Q: My target is a Methanosalsum protein annotated as exonuclease RNase T and DNA polymerase III: MGNGVICLDVETTGLHSTDEILQLAIIDDLGDILFYDYFKPLTKKVWPEAQKIHGISPPMVQDKKSICFHKPKIEDILRKSDTVVGYNIINYDLKFLHSSGITIPEMTVYDVMLEFADICGEWSEYYQNNKWQKLCTCAEYYGYPHLENLHDSMEDTRATLYCYKIMSSKSSDNL

My starting design is a 66-residue minibinder: MSSSLSSSSGRLPSSEEIRRLFRAYISGGSSLSPEERELLEKIFGFAALLKRMDPEEAEEYLERER

Here is the predicted structure of the unmutated complex.
Amino acid sequence: MGNGVICLDVETTGLHSTDEILQLAIIDDLGDILFYDYFKPLTKKVWPEAQKIHGISPPMVQDKKSICFHKPKIEDILRKSDTVVGYNIINYDLKFLHSSGITIPEMTVYDVMLEFADICGEWSEYYQNNKWQKLCTCAEYYGYPHLENLHDSMEDTRATLYCYKIMSSKSSDNL
Amino acid sequence: MSSSLSSSSGRLPSSEEIRRLFRAYISGGSSLSPEERELLEKIFGFAALLKRMDPEEAEEYLERER
């Protein structure tokens, strides 16, 4: 099962609190799939703007179980992990998991976007913050070999884990 | 933390502030003010779009969706 590190990504029907998770990917630090499935939303029937971004259509999830059905398995994976990694995971993925009724245990949360923004140090007067960078910029910076595949949720998860491994080894130990 | 993604300011919370708000949120959120909860919701979608687009593109997308 890896060294207690997991990396995850969700896709949703949209960006509002009333939106729902459509897909969850979880991999361990070796890149092995711990969870990868779609969910049928409880209330949303169509999501044309989100579909343009992630390509998940209503027919793709029509016969899937709800996330509630998968709750025990998802929570078991989280409970067995020490660190959860993601790209903007704090503000998006974990928020949606929590609002979907998934218990998030006490664990270390590593947000690759936030850490990369500080590594770049590109101050924005508009944001009054170091500029948050898109995933493909981070992946390209560290030399991820499959940049052309980054519009896919599992590939995004793998690219995020790749960046994490390089970033975390440098921050704790430059050996 | 009162910064927001509103068209008037565009301010983003610091990484330190986001980490603090997240820890409060997963602990049940009892220490979060209503304003802090609203801030977390407003930046959720912006950040998700950064998996695929630049911040400027993400702001344009959010304006069209709303």

How does it sit on the target?

A: All structures and outcomes here are computed predictions, not measurements. A loop carrying binder Leu12 runs along target Tyr127, Asn129 and Trp132. The binder's first helix sets Ile18 and Phe22 against a hydrophobic patch around target Ile90. Its second helix brings Lys51 to target Asp9 and Asp93, and Arg52 to target Glu11 and Asp156. The third helix reaches target Tyr127 and Ile53. Each variant is compared with its parent, the best design so far.

Q: Would ordering S6Q give me a better binder than I have now?

A: No, it is predicted to be equivalent. Serine and glutamine at this loop position both just graze target Tyr126. The parent stays.

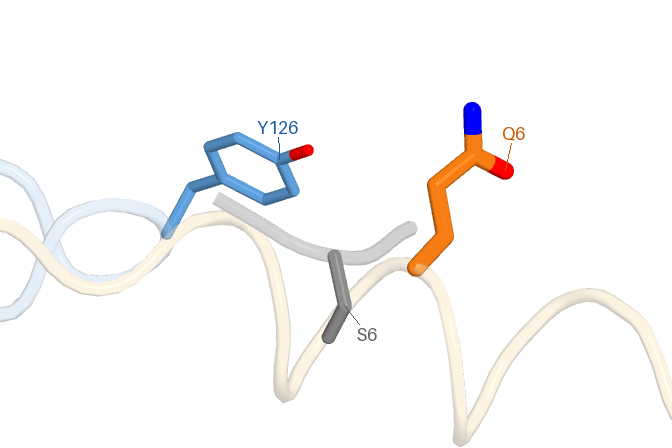
S6Q near target Tyr126, with the old binder laid onto the new pose, the old side chain gray, the new one orange and the target's residue blue. Here and below, any dashes link polar atoms that lie close in one sampled model; a bond that most other predictions lack is treated as absent in the text.

Q: Does F44R favour binding or disfavour it?

A: It strongly favours it in the prediction. In the second helix, phenylalanine rests against target Asn91 and Lys95, whereas arginine keeps Lys95 and reaches target Ser17 and Phe96. A long, flexible chain with a polar tip may suit this mixed surface better. Elsewhere, binder Glu56 gains a salt bridge to target Lys131, while binder Arg19 loses one to target Glu115. F44R is carried forward.

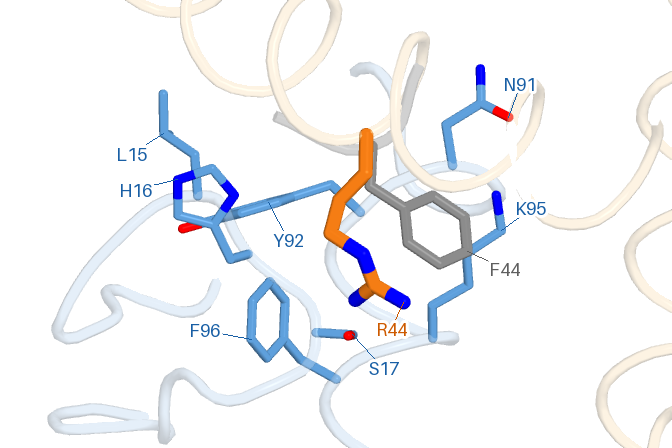
F44R among target Ser17, Asn91, Lys95 and Phe96.

Q: Does the I18V variant weaken or strengthen the association?

A: It strengthens the modelled association and becomes the parent. Valine, in the first helix, meets the same target residues as isoleucine: Ile90, Leu114 and Trp132. Binder Pro13 now also touches that tryptophan, and binder Tyr61 meets target Ile53. Perhaps the smaller side chain lets the binder settle more snugly.

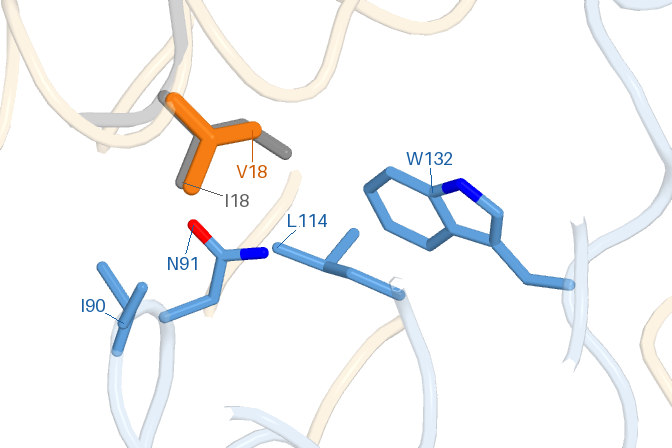
I18V beside target Ile90, Leu114 and Trp132.

Q: Would E59Y give me a better binder?

A: No, a far worse one is predicted. Glutamate in the third helix lies against target Tyr126 and Tyr127 and hydrogen-bonds to both. Tyrosine holds only Tyr126, which suggests that a carboxylate can bridge the pair where a bulky ring cannot.

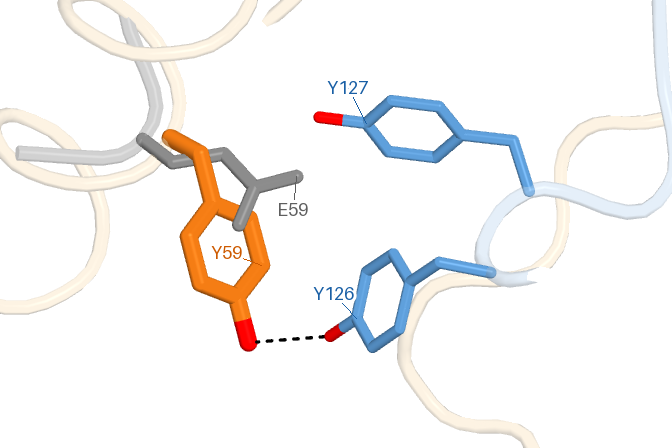
E59Y with target Tyr126 and Tyr127.

Q: Is L50M favourable for binding or unfavourable?

A: Unfavourable, as computed. Methionine keeps this second-helix position's contact with target Trp132 and its backbone hydrogen bond to target Leu135, and adds target Gln133. However, binder Val18 loses Trp132, and binder Arg11 loses target Gln128. Branched leucine may organise the packing around the tryptophan better.

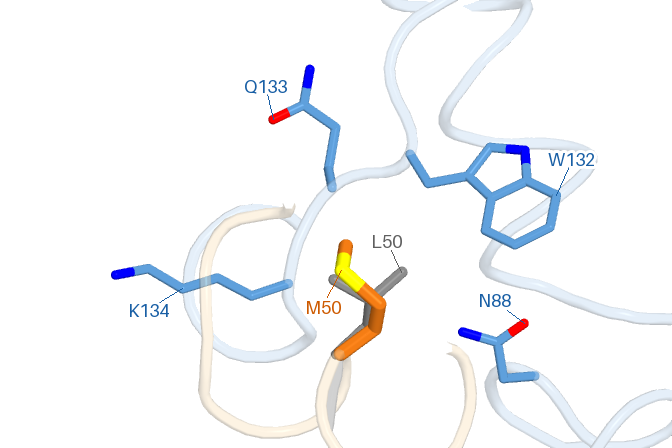
L50M beside target Trp132 and Gln133.

Q: Does R52W weaken or strengthen the association?

A: It is predicted to do neither, so arginine stays. Tryptophan gives up the salt bridges to target Glu11 and Asp156, remains against target Ile53 and His151, and adds target His54. The broad ring's packing may offset the lost charge pairing.

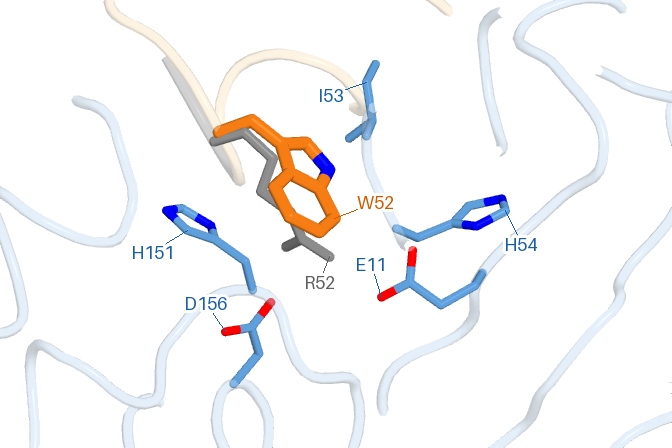
R52W among target Glu11, Ile53, His54, His151 and Asp156.

Q: Would ordering L5Y with V18P get me a better binder?

A: No, the expected binding is far worse. In the parent, binder Leu5 has no consistent target contact, while Val18 sits against target Ile90, Leu114 and Trp132. The variant cannot be placed reliably, so its contacts are unknown. Proline may distort the first helix, but the two mutations are not separated.

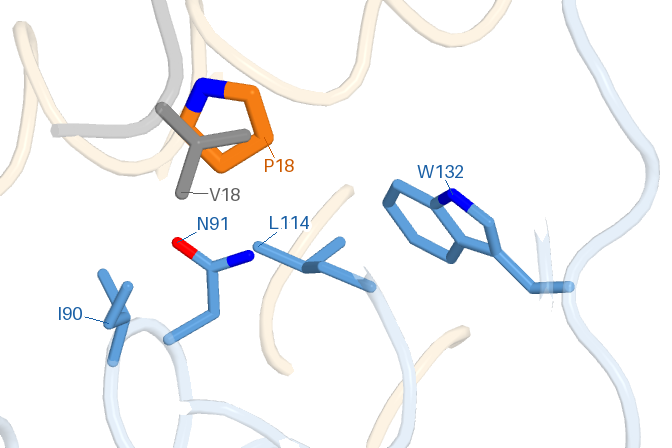
V18P with target Ile90, Leu114 and Trp132.

Q: Do I43A and G45L together favour binding or disfavour it?

A: They heavily disfavour predicted binding. Both lie in the second helix. Position 43 trades target Asn91 for Trp132, and leucine at 45 presses on target Leu15, which glycine only skims. Some polar contacts appear elsewhere, but binder Leu12 and Arg19 lose hydrogen bonds to target Asn129 and Val109, respectively. The binder seems to shift, and either mutation could be responsible.

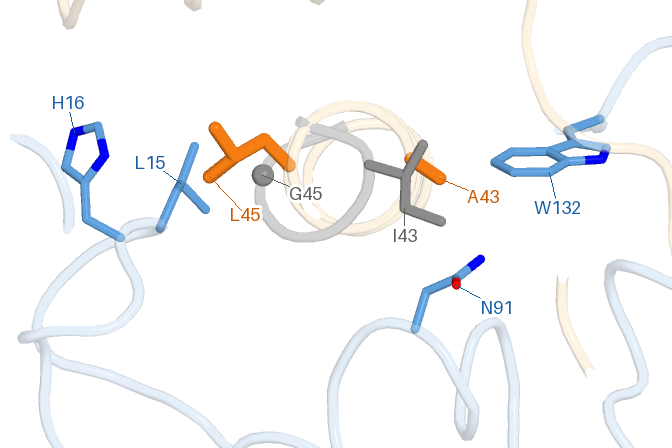
I43A and G45L near target Leu15, Asn91 and Trp132.

Q: Does the R19M variant weaken or strengthen the association?

A: It weakens it in the prediction. Both side chains reach target Ile90 from the first helix, but only arginine hydrogen-bonds to the backbone of target Val109. Methionine's side chain has no donor, which plausibly explains the cost.

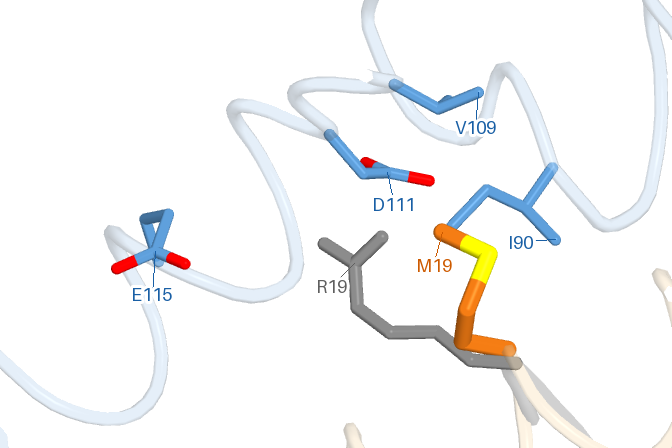
R19M beside target Ile90 and Val109.

Q: Would D54E give me a better binder?

A: No, a comparable one is predicted, and the parent stays. In the loop after the second helix, both acids touch target Lys134. Glutamate adds a salt bridge to it, but pairing flexible charged side chains often yields little net benefit.

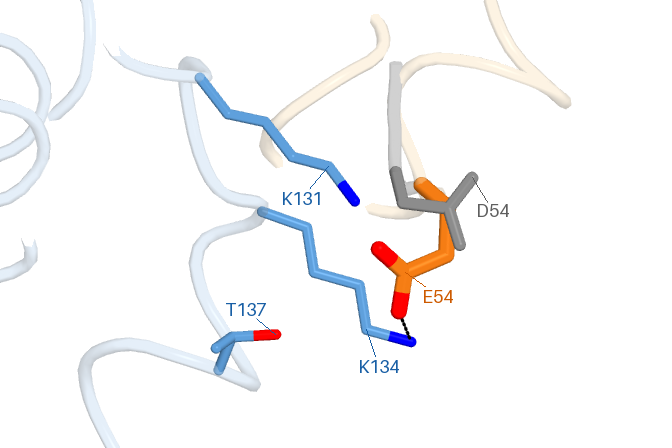
D54E near target Lys131, Lys134 and Thr137.

Q: Does Y61R favour binding or disfavour it?

A: Neither, it seems from the prediction. This third-helix position exchanges contact with target Ile53 for a salt bridge to target Glu49, and the two may be worth about the same. Tyrosine stays.

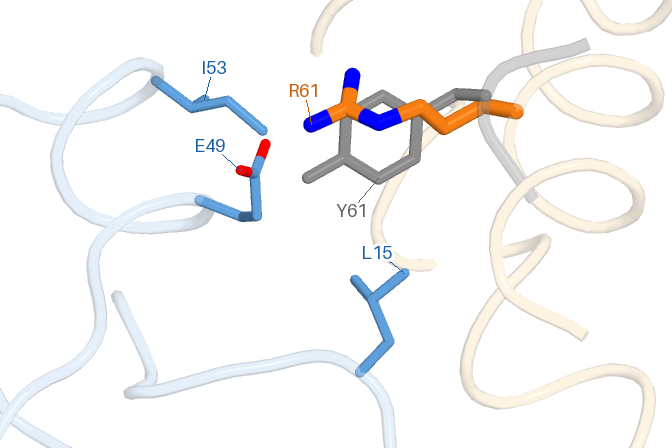
Y61R with target Leu15, Glu49 and Ile53.

Q: Is the association weaker or stronger with I26G?

A: Much weaker, as modelled. Isoleucine in the first helix leans on target His98, while the glycine variant has no dependable placement. Glycine removes the side chain and tends to loosen helices, and either effect could matter.

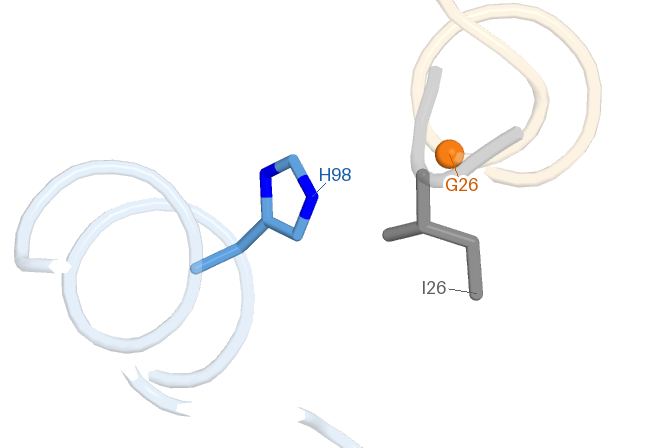
I26G beside target His98.

Q: Would ordering I26R with R44N improve on my binder?

A: No, it is predicted to bind worse. Position 26 leaves target His98 for Ile104 and a salt bridge with target Glu106. Asparagine at 44 keeps target Lys95 and hydrogen-bonds to the backbone of target Leu15, but loses arginine's contacts with target His16, Ser17 and Phe96. This pair alone cannot show which change is costly.

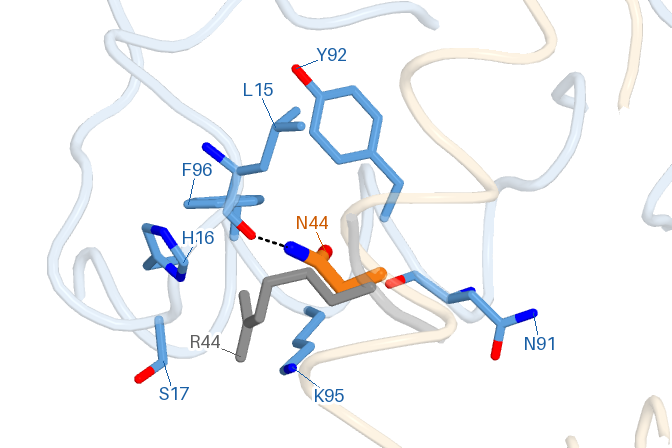
R44N, from the paired variant, among target Leu15, His16, Ser17, Lys95 and Phe96.

Q: Does G45A favour binding or disfavour it?

A: Neither, as computed. Alanine makes fuller contact with target Leu15 than glycine does, while binder Arg44 loses target His16. These changes may cancel, and glycine stays.

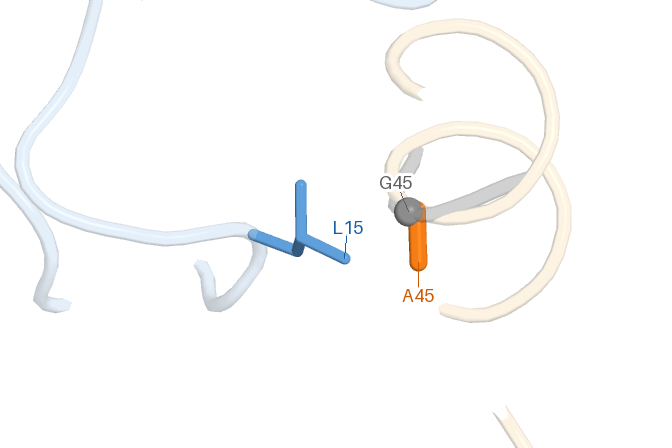
G45A next to target Leu15.

Q: Do R19I and I26H together weaken or strengthen the association?

A: They greatly weaken the predicted association. The parent uses these first-helix positions to hold target Ile90, Val109 and His98. Isoleucine cannot supply arginine's hydrogen bond, but the variant's placement is too uncertain to read contacts from, and neither mutation is isolated.

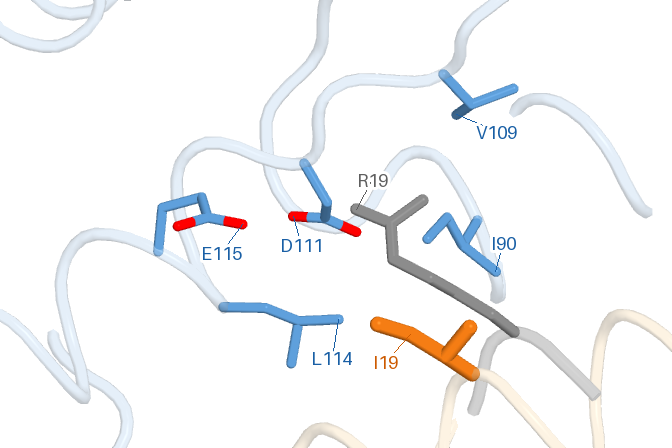
R19I with target Ile90, Val109 and Glu115.

Q: Would R44N alone give me a better binder?

A: No, a worse one is expected. Asparagine again bonds to the backbone of target Leu15 and keeps target Lys95, losing His16, Ser17 and Phe96 on the target. This mutation is enough to hurt without I26R, which suggests that polarity cannot replace arginine's reach or charge.

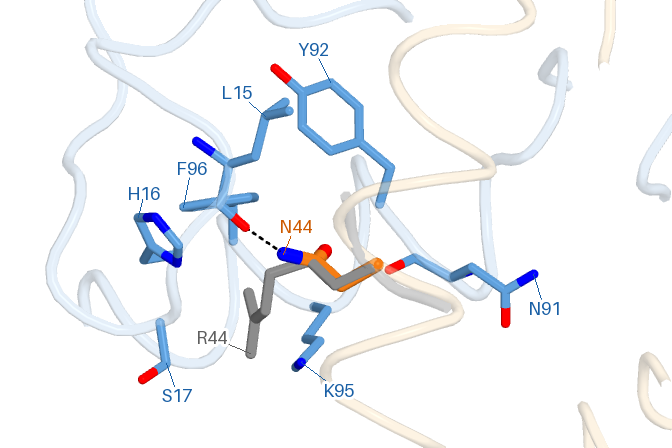
R44N among target Leu15, His16, Ser17, Lys95 and Phe96.

Q: Does A48G with E63R favour binding or disfavour it?

A: The pair favours predicted binding and is carried forward. Alanine in the second helix rests on target Tyr92, whereas glycine hardly reaches it. Binder Arg44 gains that tyrosine as binder Lys51 loses it, so removing the methyl may make room for rearrangement. Position 63, in the third helix, has no lasting target contact either way, though reversing its charge could act at a distance. Neither mutation can take sole credit.

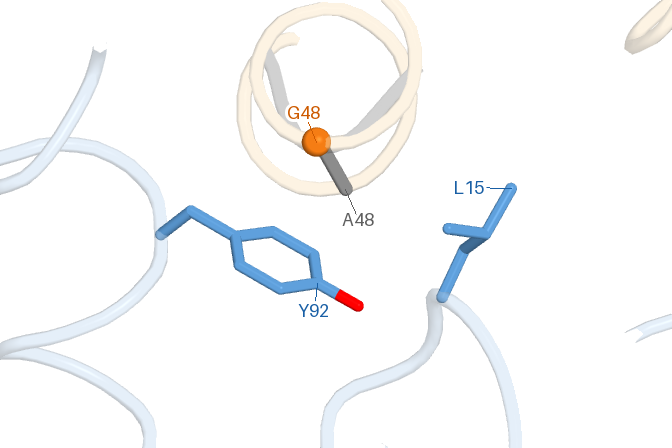
A48G near target Leu15 and Tyr92.

Q: Does I43A, on this parent, weaken or strengthen the association?

A: It weakens the modelled association, so isoleucine stays. Alanine still touches target Asn91, but binder Leu12 loses target Asn129 and binder Val18 loses target Trp132. The Asn129 hydrogen bond also disappears when I43A accompanies G45L, so isoleucine's bulk may help hold other parts of the binder in place.

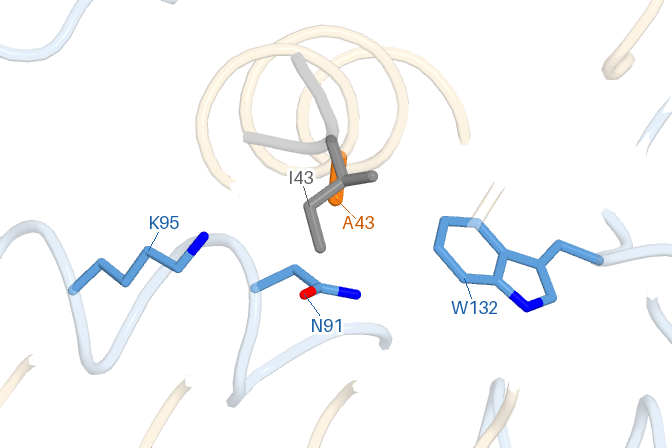
I43A with target Asn91, Lys95 and Trp132.

Q: Which design comes out best overall?

A: The one carrying I18V, F44R, A48G and E63R. It is predicted to bind far better than the start, with a confidently modelled interface. Its sequence is: MSSSLSSSSGRLPSSEEVRRLFRAYISGGSSLSPEERELLEKIRGFAGLLKRMDPEEAEEYLRRER

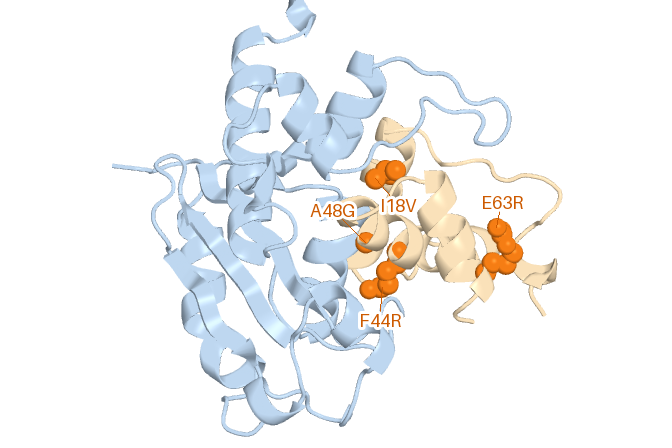
The final complex, with the target pale blue, the binder pale orange and the side chains that differ from the start as orange spheres.

Q: What does this target want from a binder?

A: The predictions favour branched hydrophobic side chains around target Ile90, Asn91 and Trp132: valine at binder position 18, isoleucine at 43 and leucine at 50. They also favour isoleucine at 26, against target His98. Among polar residues, they prefer arginine at 44 to span target Ser17 and Phe96, arginine at 19 for the backbone of target Val109, and glutamate at 59 for target Tyr126 and Tyr127. Binder Gly48 and Arg63 are favoured as a pair.

Binder Lys51 and Arg52 meet the target's acidic cluster, although Lys51 is untested and 52 accepts tryptophan. Positions 6, 45, 54 and 61 tolerate the single mutations tried, and a new salt bridge need not improve predicted binding. The predictions argue against shortening 43 or 44, giving up the hydrogen bonds at 19 or 59, and putting glycine, or probably proline, on the first helix's contact face.